How does a small helical protein hold on to a surface that mixes greasy side chains, exposed backbone and acidic groups? Nonpolar atoms need cover, while polar groups that give up water need new partners. The target posing this problem is a 4'-phosphopantetheinyl transferase superfamily protein from Nonomuraea, possibly just one domain of it.

Target sequence: MNVLMGVDALQPDRVERAMARWGAAYSAKVCSEAELSEWGSLPGGVAACLAVKECLIKAVGGRTYPFDWHGLSAGGPACPAARDLLEDAGRAFGAATGAGTTRLTGCAVPARGLRGAALWGHSGDHIVAMAVLVEEGTC

Starting minibinder, 72 residues: SSKKLYKVANQAISQIEDLADYYSEMIIEDLLTIISVALERIPKKSKNPEEIMIILKEINKKLRDFLKKKLS

The predicted pose of the binder on its target:
């Protein structure tokens, strides 16, 4: 099984400032309608979605041009093979940070035929995230 | 194969090195925790499990040495 991996951290305040400055246009640029439906009601949800998408960019080796955030998918059901890689990592992260839980979700880079799983949670005032991608046929 | 594990691990090390320029020890330690545990779960279909263990130890040493250096 071929595995790609990305990790990222970000400060949600940066995303909140961008949303304050550019409003709903910022959220729509980063998130699809489906992603806004899933993530938009979560506190810091747009920032978490962005963190997962940054993980996907890193996993595939950088941005493609022209760049489109909507070419990256965060949310939905996780690929079972990828979820299985992250279950213990999610538990270890929750234990280390004292958060008690992390969030685990699906993710994809459809143009590359990649699907996977991502986890995210808080370390202090930052979001940390990790994504793993596998070939879609492995799912 | 061990080659695939090494590739994924080097990808993760490079990303941590880049993030360490911007984020605190606490953030980097949390990322190291999730990376280390996830790498142990990558399928060990390799016919040589001792080789896999050596690679994982080498990766953990590199990550810990990097972190020590960054904090000194």
């Amino acid at each position: 099984m071929n595995v790609l991996m990305g990790v990222d951290a970000l400060q949600p305040d940066r995303v909140e400032r961008a949303m304050a400055r550019w409003g709903a246009a910022y959220s729509a640029k980063v998130c699809s309608e489906a992603e806004l439906s899933e993530w938009g009601s979560l506190p810091g949800g747009v920032a978490a979605c962005l963190a997962v998408k940054e993980c996907l960019i890193k996993a595939v080796g950088g941005r493609t041009y022209p760049f489109d955030w909507h070419g990256l998918s965060a949310g939905g059901p996780a690929c079972p093979a990828a979820r299985d890689l992250l279950e213990d990592a999610g538990r270890a992260f929750g234990a280390a940070t004292g958060a008690g839980t992390t969030r685990l979700t699906g993710c994809a880079v459809p143009a590359r035929g990649l699907r996977g799983a991502a986890l995210w949670g808080h370390s202090g005032d930052h979001i940390v995230a990790m994504a793993v991608l596998v070939e879609e046929g492995t799912c | 194969s061990s080659k695939k594990l090494y590739k994924v691990a080097n990808q993760a090390i490079s990303q941590i090195e880049d993030l360490a320029d911007y984020y605190s020890e606490m953030i980097i330690e949390d990322l190291l925790t999730i990376i280390s545990v996830a790498l142990e779960r990558i399928p060990k279909k390799s016919k040589n499990p001792e080789e896999i263990m050596i690679i994982l130890k080498e990766i953990n040493k590199k990550l810990r040495d990097f972190l020590k250096k960054k904090l000194s």

The structures and binding effects described here may be plausible, but all are computed and none is measured. Each step makes one or more substitutions in the binder and is judged against the working design, the best so far, which begins as the starting sequence.

Step 1. What happens when L19F, I27L, L31M and I35V are made together?

Prediction: The effect is strongly negative. Binder Leu19 and Ile35 originally rest against target Val7, and Ile27 and Leu31 against target Val128. The variant has no reliable docked position. All the replacements are hydrophobic, so shape probably matters, though no single substitution can be blamed.

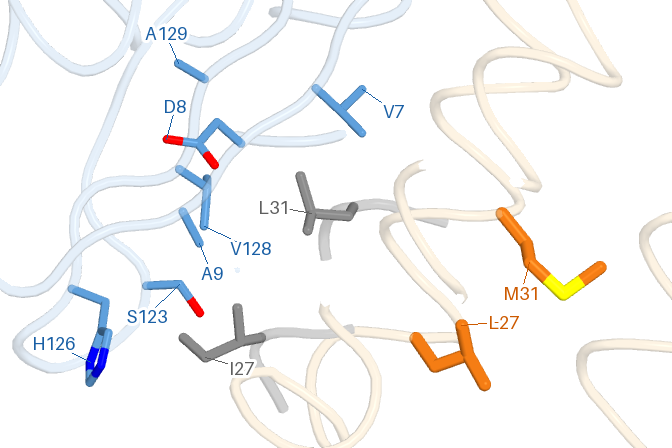
I27L and L31M overlaid on the earlier pose near target Ser123, His126 and Val128, with old side chains gray, new ones orange and target residues blue. Throughout, dashed lines are the polar contacts of just the one model drawn; a bond that most other predictions lack is treated as absent in the text.

Step 2. What does L39A do in the binder's second helix?

Prediction: It has a large negative effect. Leu39 only grazes target Met5, yet with alanine the binder cannot be placed confidently. So faint a contact does not explain this; leucine may support the binder's own fold.

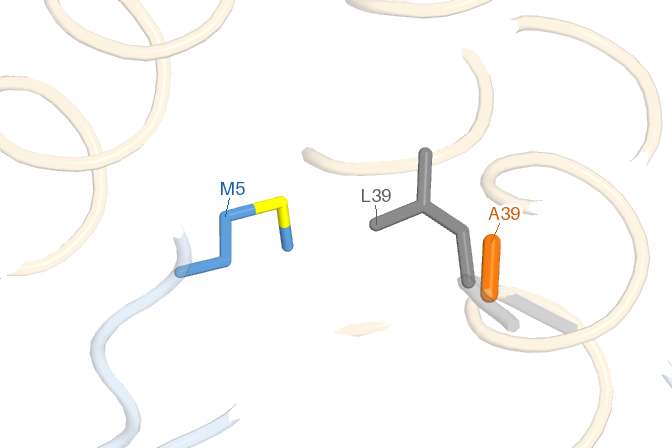
L39A beside target Met5.

Step 3. How does the second helix respond to A38K?

Prediction: The effect is negative, and large. Binder Ala38 sits against target Met130, and lysine leaves the docking uncertain. A long, charged side chain probably finds neither room nor a partner in this nonpolar spot.

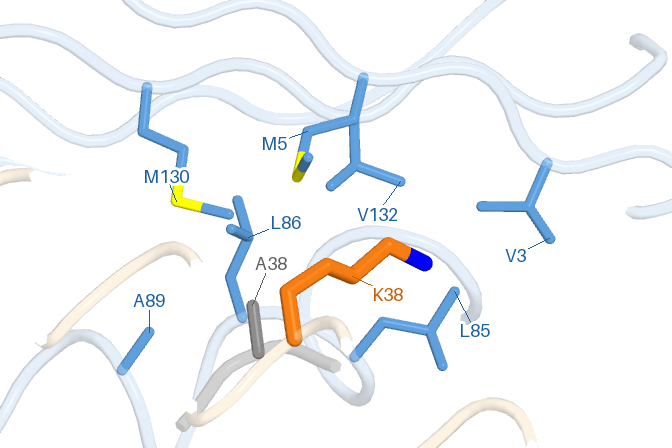
A38K among target Met5, Leu85, Leu86, Ala89 and Met130.

Step 4. What comes of combining D30N, L31I, A38R and L39F?

Prediction: A strongly negative effect, with no dependable pose. Binder Asp30 had hydrogen-bonded to target Ser123, while Leu31, Ala38 and Leu39 met target Val128, Met130 and, faintly, Met5. Arginine may repeat lysine's difficulty at position 38, but it is not tested alone.

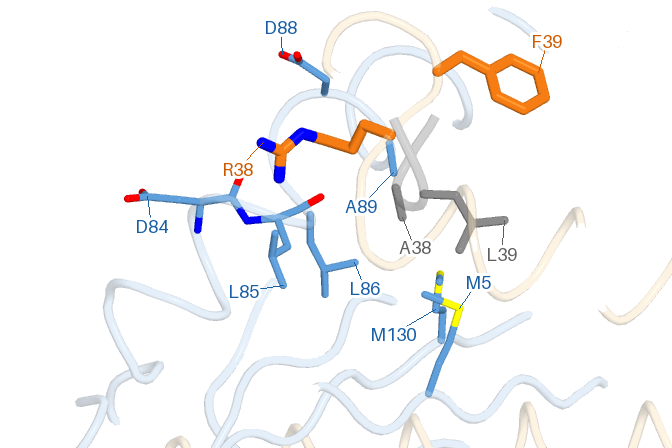
A38R and L39F overlaid on the earlier pose near target Met5, Leu85 and Met130.

Step 5. What follows from I27N, near the start of the second helix?

Prediction: The effect is sharply negative. Binder Ile27 lies across target Ser123, His126 and Val128, whereas the asparagine variant finds no convincing pose. A polar amide is presumably a poor replacement for branched hydrocarbon over this patch.

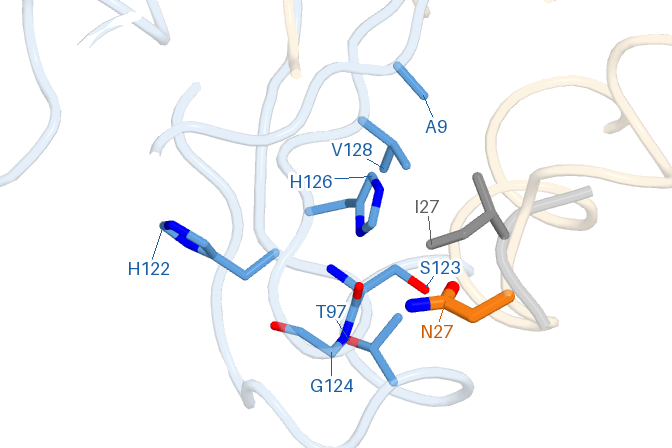
I27N overlaid on the earlier pose near target Ser123, His126 and Val128.

Step 6. How do A12F, Y23D, I35F and V37M fare together?

Prediction: Their effect is negative. Binder Phe12 reaches target Val7, Phe35 moves from Val7 to Met5, and Met37 adds target Ala92. Asp23 hydrogen-bonds to target His126 but loses tyrosine's bond to the Ala9 backbone. Binder Gln11 also loses its bonds to the target backbone at Met5 and Ala59. The new contacts apparently fail to repay these losses.

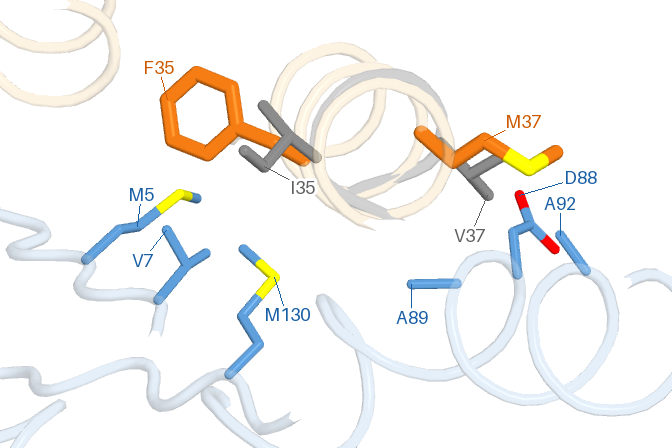
V37M and I35F near target Met5, Val7, Asp88, Ala89 and Ala92.

Step 7. What is the result of V8A in the first helix?

Prediction: The effect is negative. Binder Val8 nestles against target Val3 and Met5, which alanine only brushes. Binder Gln11 again loses its bonds to target Met5 and Ala59, and a new salt bridge from binder Lys45 to target Asp84 does not compensate. Valine's bulk may steady this helix against the strand.

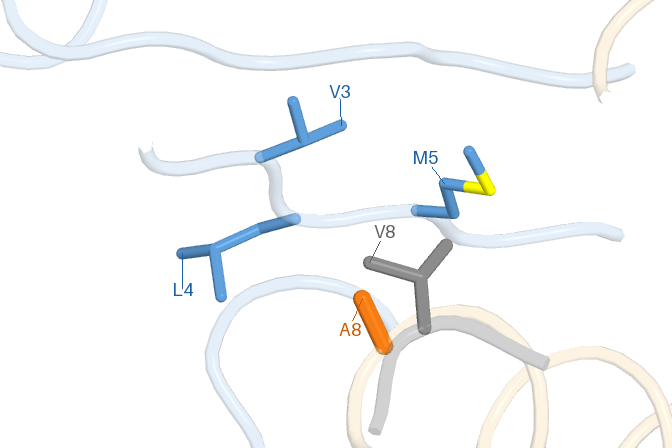
V8A beside target Val3, Leu4 and Met5.

Step 8. What does M26E do at the start of the second helix?

Prediction: The effect is about neutral, and the substitution is not kept. Methionine skims target Ser123 and Gly124, and glutamate skims only Ser123. This marginal position probably leaves a charge free to face water.

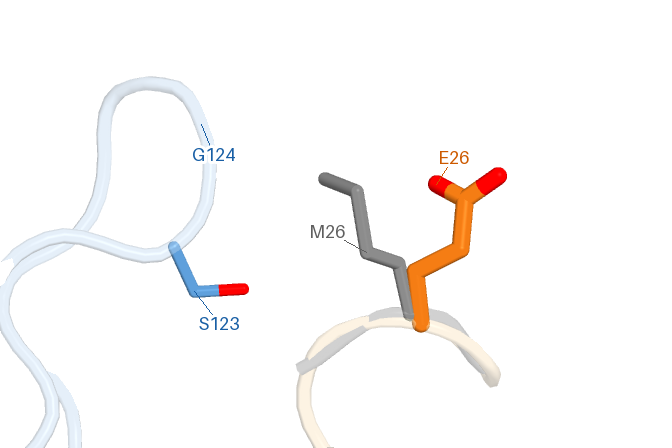
M26E near target Ser123 and Gly124.

Step 9. What about Q11E, A12F, Q15H and A38K in combination?

Prediction: The effect is heavily negative, leaving no trustworthy pose. Binder Gln11 had hydrogen-bonded to the target backbone at Met5, Lys58 and Ala59, and Gln15 at Met5 and Val7. Glutamine both donates and accepts such bonds, while charged glutamate only accepts. However, A38K is very damaging alone, so the other substitutions cannot be judged.

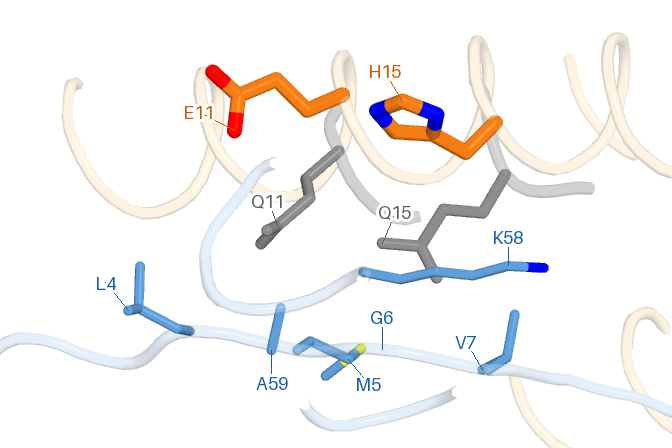
Q15H and Q11E overlaid on the earlier pose near target Met5, Val7, Lys58 and Ala59.

Step 10. What happens with Y23F, in the loop between the first two helices?

Prediction: A large negative effect results. Binder Tyr23 lies against target Ala9 and His126 and hydrogen-bonds to the Ala9 backbone. Phenylalanine lacks only the hydroxyl, yet the docking becomes unreliable, suggesting that this bond anchors the loop.

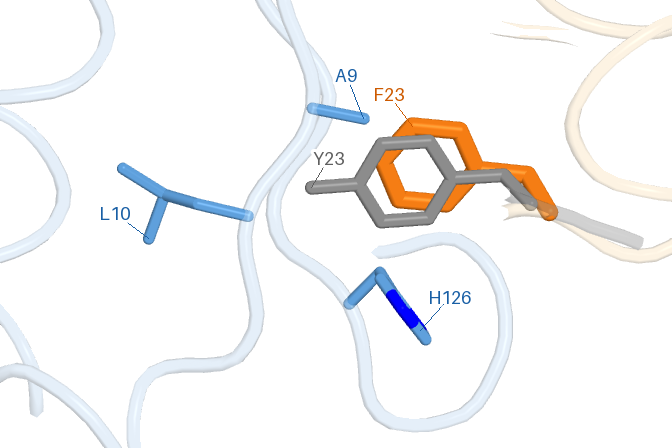
Y23F near target Ala9, Leu10 and His126.

Step 11. How does the binder take Q11P, Q15N, I35V and R41Y?

Prediction: The effect is severely negative, and no pose is credible. The set replaces both backbone-binding glutamines, shortens the side chain facing target Val7 and removes binder Arg41's salt bridge to target Asp88. Proline may also distort the first helix. Any of these could contribute.

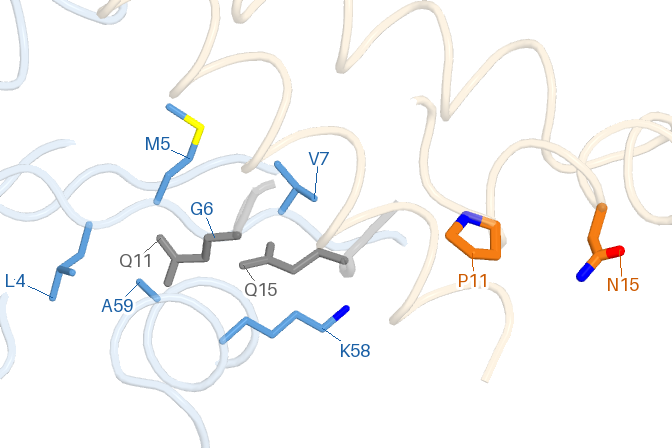
Q15N and Q11P overlaid on the earlier pose near target Met5, Gly6, Val7 and Lys58.

Step 12. Where do V8I, M26N, L39V and I42T lead?

Prediction: To a strongly negative effect, with the binder's placement unresolved. Of the original residues, only Val8 has firm contacts, with target Val3 and Met5. Crowding there or weaker internal support at position 39 is possible, but the causes cannot be separated.

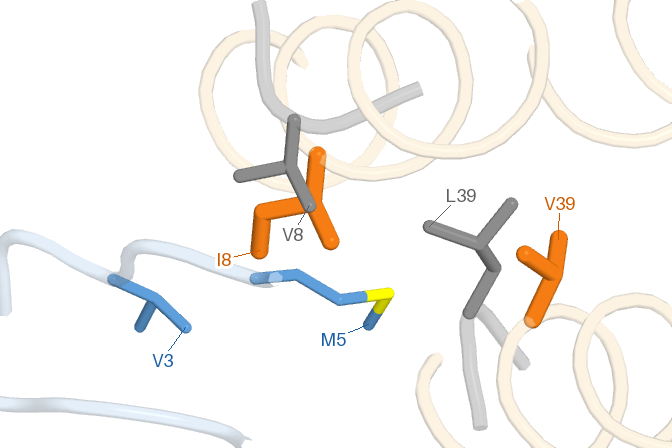
V8I and L39V near target Val3 and Met5.

Step 13. What does K4Q do at the start of the first helix?

Prediction: The effect is positive, and this variant becomes the working design. Lysine hydrogen-bonds to target Asn2, while glutamine lies against that residue. A shorter, neutral side chain may suit this end of the target better, though the contacts alone do not explain the gain.

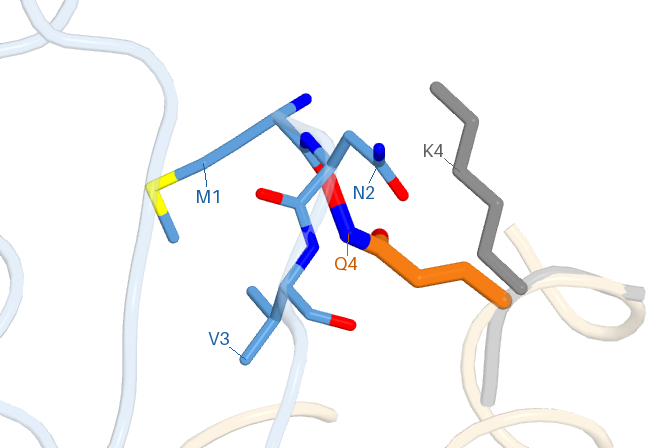
K4Q beside target Met1, Asn2 and Val3.

Step 14. With Gln4 in place, what follows from Q11N?

Prediction: Its effect is negative. Binder Gln11 hydrogen-bonds to the target backbone at Met5 and Ala59, but asparagine keeps no lasting contact. It carries the same amide on a chain one carbon shorter, so reach is the likely problem.

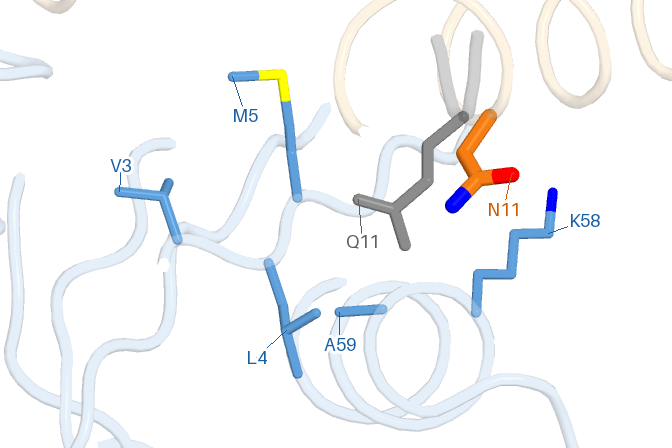
Q11N near target Met5, Lys58 and Ala59.

Step 15. How does K45I, in the loop after the second helix, turn out?

Prediction: The effect is negative. Lysine and isoleucine both make only glancing contact with target Met1, so the contacts offer no explanation. An exposed loop may simply prefer a polar residue.

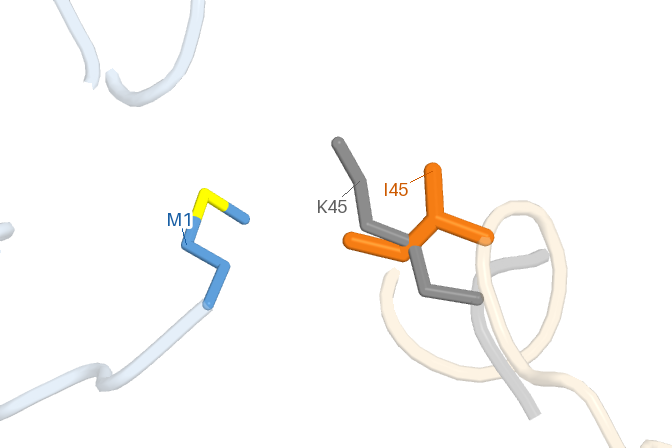
K45I near target Met1.

Step 16. What do S24P, M26Q, I34M and F66I do together?

Prediction: The effect is strongly positive, and all four join Gln4 in the working design. Binder Met34 keeps isoleucine's contacts with target Phe93, Leu119 and Met130 and adds Val128. Pro24 meets target His126, where serine had no stable contact. Gln26 stays marginal, and Ile66, in the third helix, stays off the target. Flexible methionine may fill the hydrophobic patch better and proline may stiffen the loop, but neither is isolated.

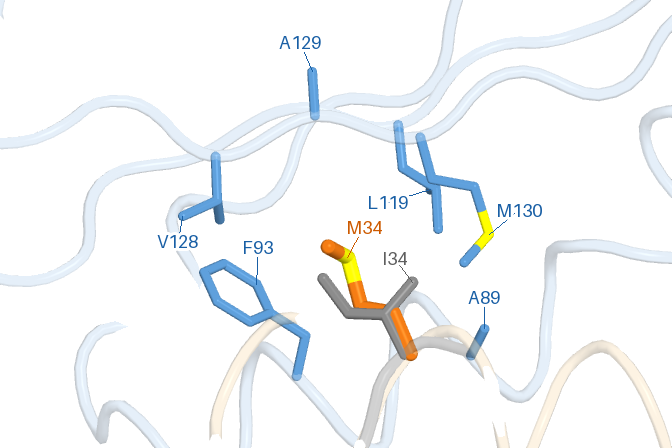
I34M among target Phe93, Leu119, Val128 and Met130.

Step 17. What does A12V bring to the first helix?

Prediction: The effect is essentially neutral, so Ala12 stays. Valine presses on target Met5, which alanine hardly reaches, but binder Gln11 loses contact with target Leu4. The two changes may cancel.

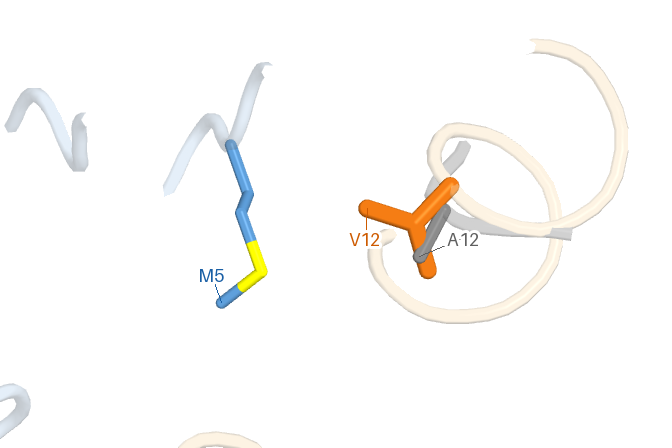
A12V beside target Met5.

Step 18. How does V37A fare in the second helix?

Prediction: There is no appreciable effect, and Val37 is retained. Alanine still meets target Asp88 and Ala89, while binder Arg41 gains a salt bridge to target Glu87. Valine's extra bulk seems dispensable here.

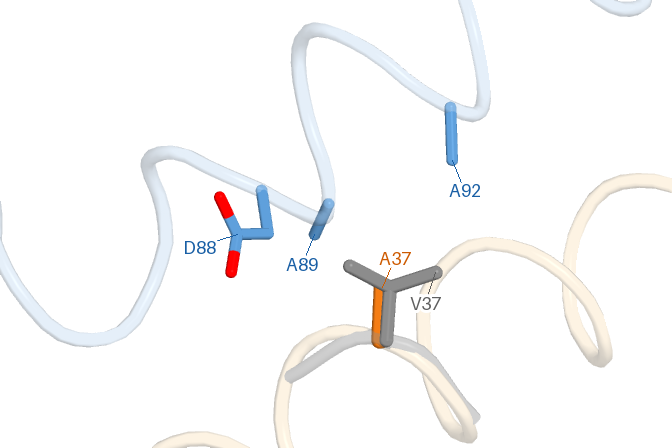
V37A near target Asp88, Ala89 and Ala92.

Step 19. What is the outcome of Q11A, I27V, I35M and R41V?

Prediction: The effect is strongly negative. Binder Ala11 gives up glutamine's backbone bonds, Val27 loses target Ser123, and Met35 loses target Val7. Val41 still touches target Leu85 but cannot form the salt bridge to Asp88. The loss at position 11 echoes Q11N, though the blame may be shared.

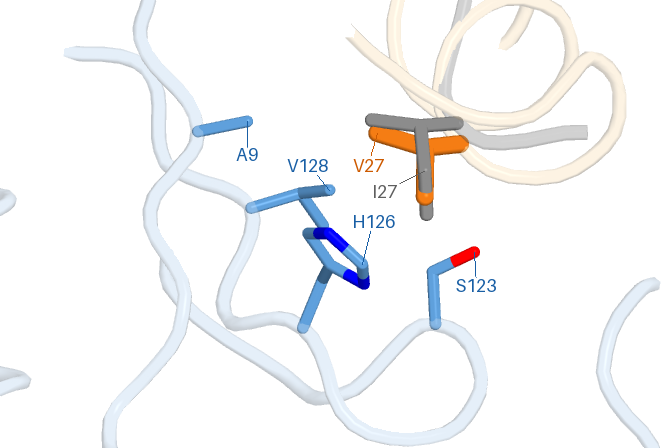
I27V near target Ala9, Ser123, His126 and Val128.

The best design overall comes from step 16 and carries K4Q, S24P, M26Q, I34M and F66I. It is predicted to bind far better than the start, with a confidently modelled interface.

Final sequence: SSKQLYKVANQAISQIEDLADYYPEQIIEDLLTMISVALERIPKKSKNPEEIMIILKEINKKLRDILKKKLS

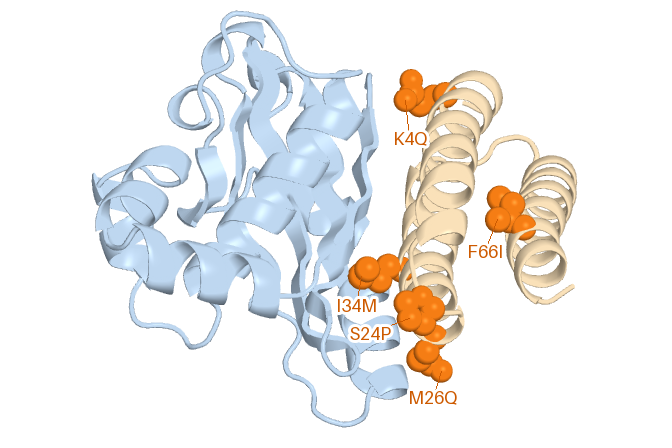
The whole final complex, with the target pale blue, the binder pale orange and side chains that differ from the start as orange spheres.

What, then, does this target want from a binder? The predictions favor polar side chains that reach its exposed backbone: Gln11 to target Met5 and Ala59, Tyr23 to target Ala9 and, though never tested alone, Gln15 to target Met5 and Val7. They prefer glutamine to lysine at position 4.

Around these, they favor well-fitted hydrophobic residues: Val8 against target Val3 and Met5, Ile27 against target Ser123 and His126, and small Ala38 against target Met130. On evidence from combined substitutions only, Leu19, Leu31, Met34 and Ile35 cover the nonpolar strands, Pro24 meets target His126, Asp30 bonds to target Ser123 and Arg41 pairs with target Asp88.

Binder positions 12, 26 and 37 show some tolerance. The predictions argue against shortening Val8, Gln11 or Leu39, removing the Tyr23 hydroxyl, and placing asparagine at 27, lysine at 38 or isoleucine at 45.